# Fitting a helical minibinder to an archaeal DUF4258 protein

The site on this target, a DUF4258 domain-containing protein from Archaea, poses a problem of mixed chemistry. Its strands expose nonpolar side chains among charged ones, and the helical surface beside them is largely polar. A binder must cover both without paying too much for displacing water from the polar groups.

Target sequence: MKIIFTEHAEKQIRERKIEKRLIEETIKYADKTRKAGKNKYYVCKKVNGFSIEVVYIRENYIKVITVYPV

Starting minibinder, 78 residues: MFSYEIRDFEYIRREFRRNGASRRDIAEVESALRELRAYERAGRFSRRQRRRILREFRRLLVELQELLLRLEEARRAQ

Co-folded model of the target and the binder:
Amino acid sequence: MKIIFTEHAEKQIRERKIEKRLIEETIKYADKTRKAGKNKYYVCKKVNGFSIEVVYIRENYIKVITVYPV
Amino acid sequence: MFSYEIRDFEYIRREFRRNGASRRDIAEVESALRELRAYERAGRFSRRQRRRILREFRRLLVELQELLLRLEEARRAQ
């Protein structure tokens, strides 16, 4: 499954110094998953004392729209 | 501290203007910014209050980002 990032997500990743590899791990091995609507997912994973949340849309691929620390 | 969220809404406002968002949608972003900036100035929140505020504004932020994606797609199709 291919994962792509919107321009806004790319900006967030740079500004917040979050590695794309960590985002991909969060999608694959989430501690918590919540589905919102038909194809939107909120996934969360705790890493080294902090957590991130990734919001993505699933179509034929995964489109990451937002990432933030929680 | 809400600085990331404030910057995110500022970005969306800029992109809404660039992509021809309605006046109503731009006003919604401006209202969110005013509210978040007011919270930032007040600066007196428990961790629980801060989490609740962040959750609410982050939910709105995601909805506005989806709208921005649709606006960008519509503009490219013209």

Nothing here is measured experimentally; all structures and binding effects are computational predictions. The binder meets the target through helices 1 and 3. Each candidate carries one swap and is compared with the parent sequence, the best design up to that point.

1. Introducing E66W into the binder decreases its predicted affinity for the target. Glu66, on helix 3, rests against target Lys40 and forms a salt bridge with it. With tryptophan the complex cannot be modelled reliably, so excess bulk is only a possible explanation. The parent sequence stands.

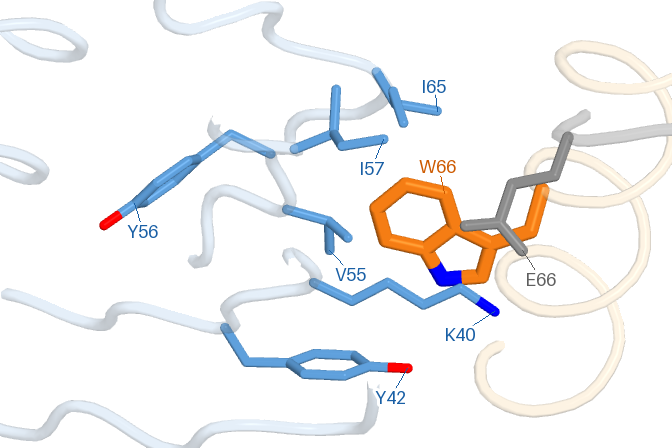
E66W near target Lys40, Ile57 and Ile65, with the old side chain gray, the new one orange and target residues blue. Dashes in these pictures mark polar contacts in a single prediction; the text counts only contacts that most of the models share.

2. The computed effect of V62M on binding is unfavorable. Binder Val62, on helix 3, sits against Val55 on a target strand, whereas the methionine candidate finds no dependable placement. The longer side chain may not fit, and valine stays.

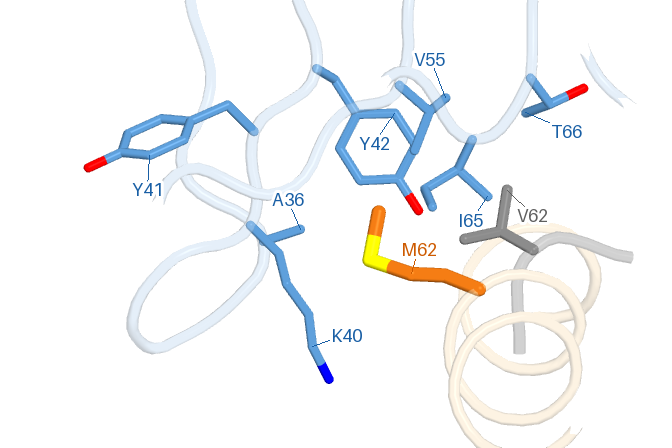
V62M beside target Tyr42, Val55 and Thr66.

3. With D8S, the modelled association seems to deteriorate. Asp8, on helix 1, hydrogen-bonds to target His8 and Gln12 and pairs with target Arg16, though it also lies near target Glu15, a like charge. Serine leaves the binding geometry uncertain and is probably too short and too neutral to sustain this network. Asp8 is kept.

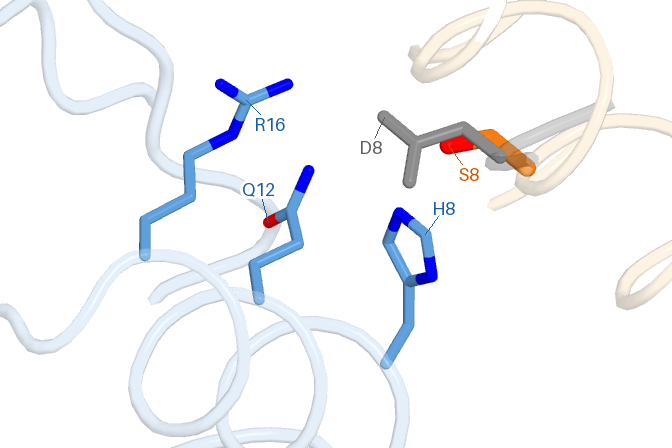
D8S with target His8, Gln12 and Arg16.

4. What E66I produces is tighter predicted binding. Position 66 gives up its salt bridge to target Lys40 and lies against target Ile57 and Ile65. Binder Glu63 takes over the bridge, while binder Ile12 gains contact with target His8 and binder Gln65 with target Ile65. Given the tryptophan result, this patch appears to suit a compact nonpolar residue. This candidate becomes the parent sequence.

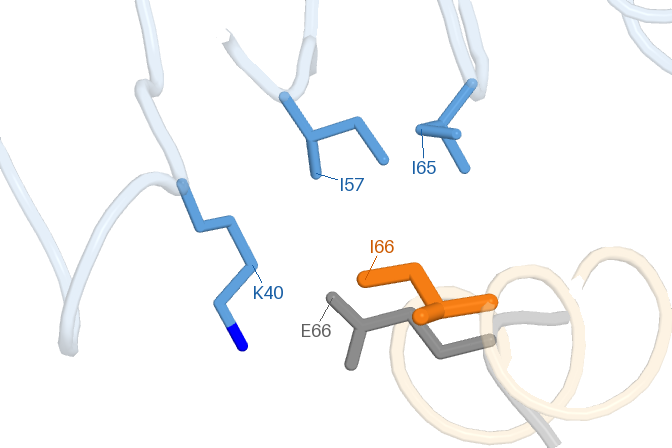
E66I among target Lys40, Ile57 and Ile65.

5. A change is made to helix 1, Y4L, and the computed outcome is an improvement. Leucine leans on target Arg16, as tyrosine did. Elsewhere, binder Arg76 gains a salt bridge to target Glu7, and binder Ile12 loses contact with target His8. Leucine may suit the arginine's hydrocarbon stem, but the contacts do not settle the cause. Y4L is carried forward with E66I.

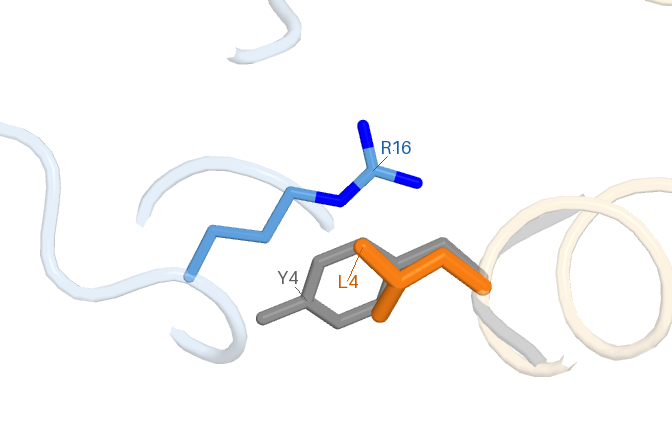
Y4L next to target Arg16.

6. Introducing R70Q sharply decreases predicted affinity. Arg70, on helix 3, forms a salt bridge with target Glu59 despite the nearby positive charge of target Lys63. Glutamine makes no lasting contact. Binder Ile66 also parts from target Ile65, and binder Arg76 from target Glu7, suggesting that Arg70 helps seat this stretch of helix. The swap is dropped.

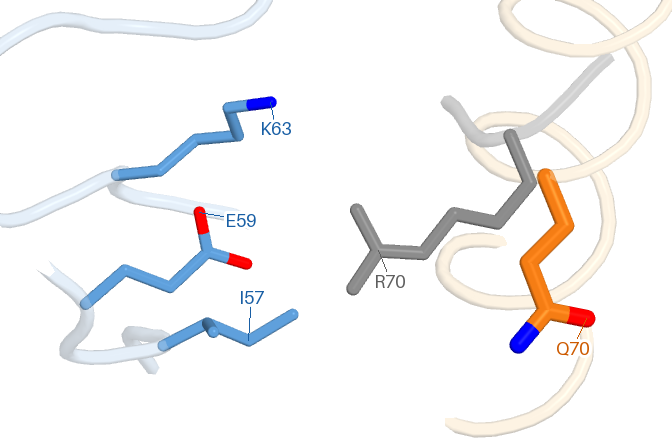
R70Q with target Ile57, Glu59 and Lys63.

7. The modelled effect of E73Q is strongly unfavorable. Glu73, on helix 3, pairs with target Lys63 while lying near target Glu59, and glutamine only grazes the lysine. The lost attraction apparently outweighs any relief from repulsion, so Glu73 remains.

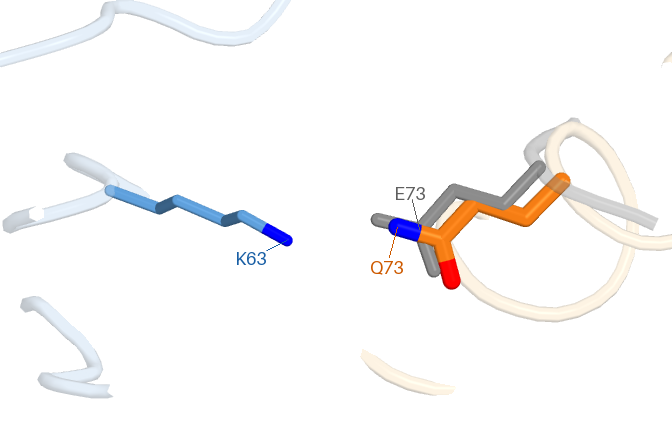
E73Q beside target Lys63.

8. With Q65Y, the predicted association seems to weaken. Tyrosine keeps this helix 3 position against target His8 and Ile65, but its hydrogen bond goes to target Gln12 instead of His8. Binder Asp8 loses its hold on target His8, and binder Leu4 leaves target Arg16. The large ring plausibly disturbs the neighboring helix's contacts, and Gln65 is retained.

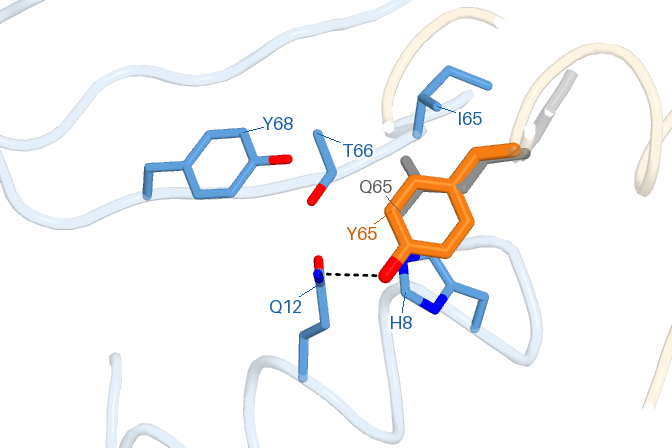
Q65Y among target His8, Gln12 and Ile65.

9. What R70H produces is much weaker computed binding. Histidine, like glutamine, forms no stable contact in place of the bridge to target Glu59, and the same contacts of binder Ile66 and Arg76 disappear. Both results suggest a need for arginine's reach and positive charge. The parent sequence is unchanged.

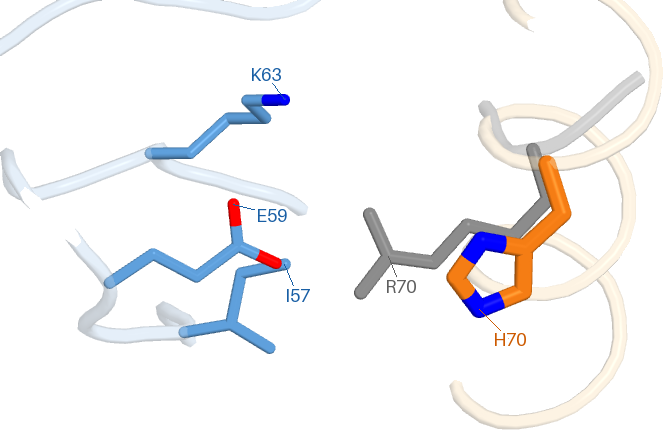
R70H with target Ile57, Glu59 and Lys63.

10. A change is made to helix 3, E72Q, and the predicted outcome is a large improvement. Glu72 faces another acid, target Glu7, whereas glutamine hydrogen-bonds to it. An amide of similar size probably turns repulsion into attraction. Binder Ile12 also regains target His8, and binder Gln65 settles against target Thr66. E72Q joins Y4L/E66I in the parent sequence.

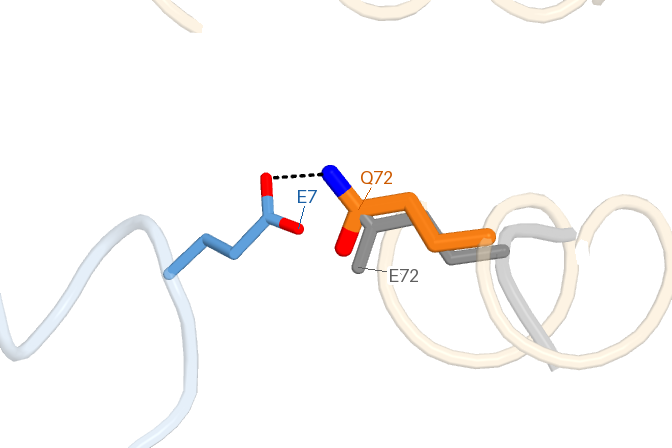
E72Q next to target Glu7.

11. Introducing L69D leaves predicted affinity about unchanged. On helix 3, aspartate keeps leucine's contact with target Thr6 and adds a salt bridge to target Lys63, while binder Gln72 gains packing against target Glu7. However, binder Arg70 loses both its bridge to target Glu59 and its proximity to Lys63, and binder Gln65 leaves target Ile65. Gains and losses may cancel, and Leu69 stays.

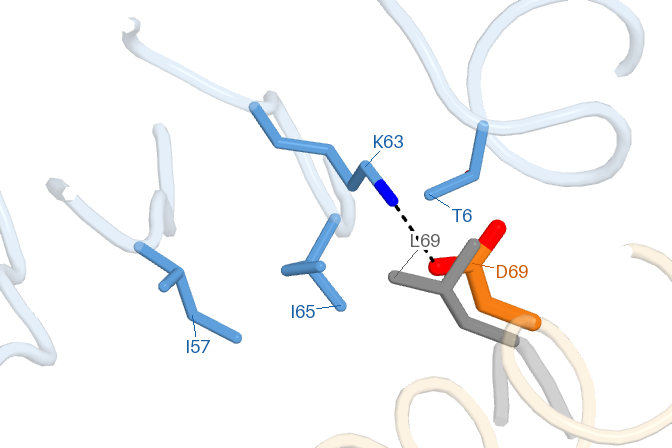
L69D near target Thr6, Lys63 and Ile65.

12. The computed effect of V62A is strongly unfavorable. No trustworthy complex emerges once the valine facing target Val55 is trimmed to alanine. Since both a longer and a shorter side chain fare worse, this position seems to demand a close fit. Val62 is kept.

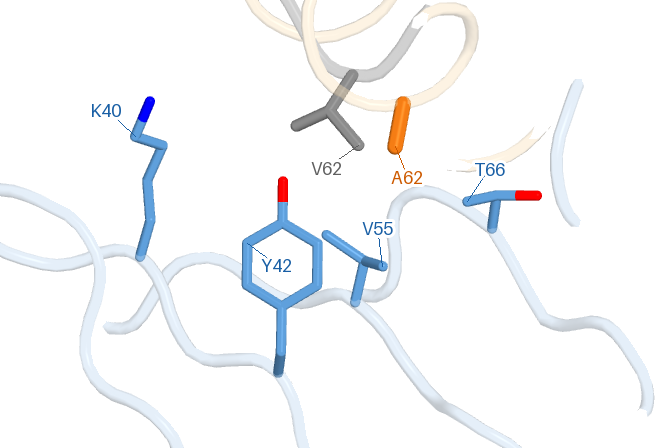
V62A beside target Tyr42, Val55 and Thr66.

13. With R58Y, the modelled association seems to deteriorate greatly. Either side chain, on helix 3, lies against target Tyr68, but tyrosine exchanges a hydrogen bond to the backbone of target Pro69 for one to target Arg16. Binder Glu5 gains a bridge to that arginine, and binder Val62 reaches target Thr66. Meanwhile, binder Leu4 leaves target Pro69, binder Gln65 leaves target Ile65 and Thr66, and binder Asp8 approaches the like charge of target Glu15. Arg58 may therefore keep the interface aligned, and it is retained.

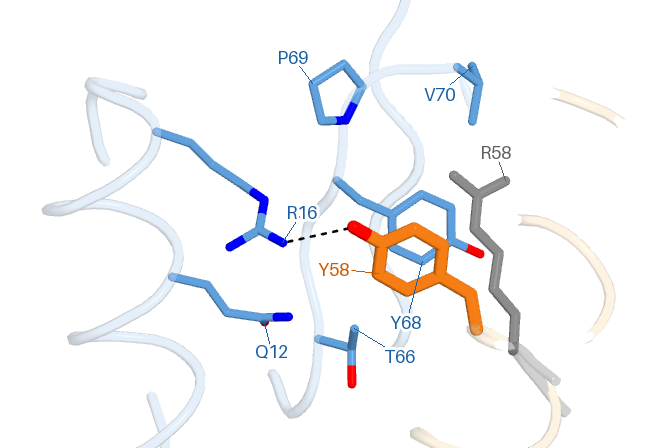
R58Y among target Arg16, Tyr68 and Pro69.

14. What E63D produces is essentially unaltered predicted binding. In the current parent sequence, Glu63 on helix 3 has no persistent target contact, while aspartate forms a salt bridge with target Lys40. Such a pair may barely repay the cost of shedding water. The swap is not adopted.

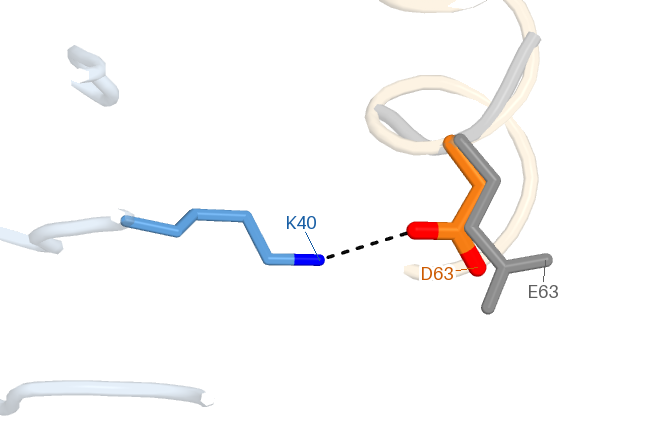
E63D next to target Lys40.

15. A change is made to helix 1, E5Q, and the computed outcome is a steep decline. Neither residue consistently touches the target, yet binder Leu4 loses target Arg16 and binder Gln65 loses target Thr66. The effect appears indirect, and the contacts do not explain its size. Glu5 stays.

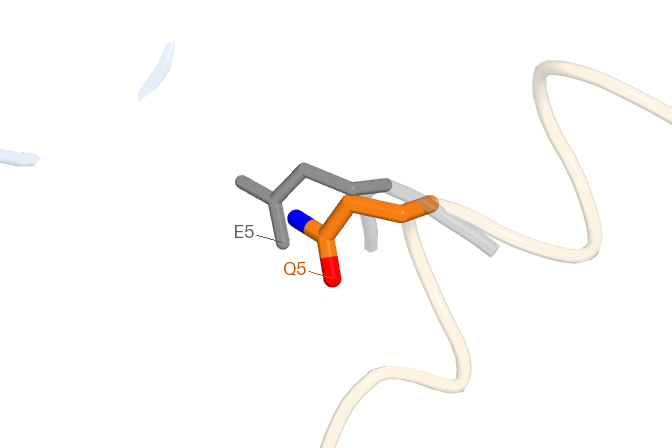
E5Q, with no target residue close enough to be drawn.

16. Introducing Q72M decreases predicted affinity. Methionine merely brushes target Glu7, to which glutamine hydrogen-bonds. Binder Glu15 no longer sits near that same acid, but this does not compensate. A hydrogen-bond donor seems to serve better here than a residue that is simply uncharged, and Gln72 is kept.

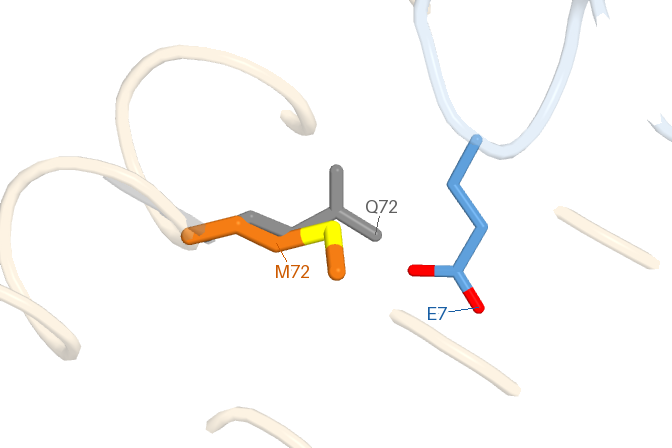
Q72M beside target Glu7.

The best design overall is Y4L/E66I/E72Q, which has a confidently modelled interface and is predicted to bind far better than the starting design.

Final sequence: MFSLEIRDFEYIRREFRRNGASRRDIAEVESALRELRAYERAGRFSRRQRRRILREFRRLLVELQILLLRLQEARRAQ

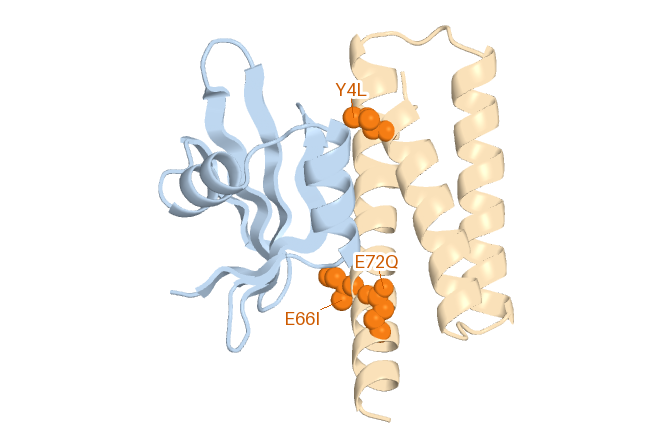
The whole final complex, with the target pale blue, the binder pale orange and the Y4L/E66I/E72Q side chains as orange spheres.

For this target, the predictions favor compact, branched nonpolar residues against the strands: binder Val62 on target Val55 and binder Ile66 on target Ile65. Around target His8 they favor the hydrogen bonds of binder Asp8 and Gln65, with binder Leu4 lying along target Arg16 and binder Arg58 reaching the backbone of target Pro69.

Toward the end of helix 3, they favor complementary polar partners: Arg70 for target Glu59, Glu73 for target Lys63, and Gln72 for target Glu7. Binder Glu5 is worth keeping despite its lack of direct contact, while positions 63 and 69 tolerate aspartate without benefit. The predictions argue against resizing binder position 62, placing the tested aromatic rings at 58, 65 or 66, removing the charge at 8, 70 or 73, and facing target Glu7 with an acid or methionine at 72.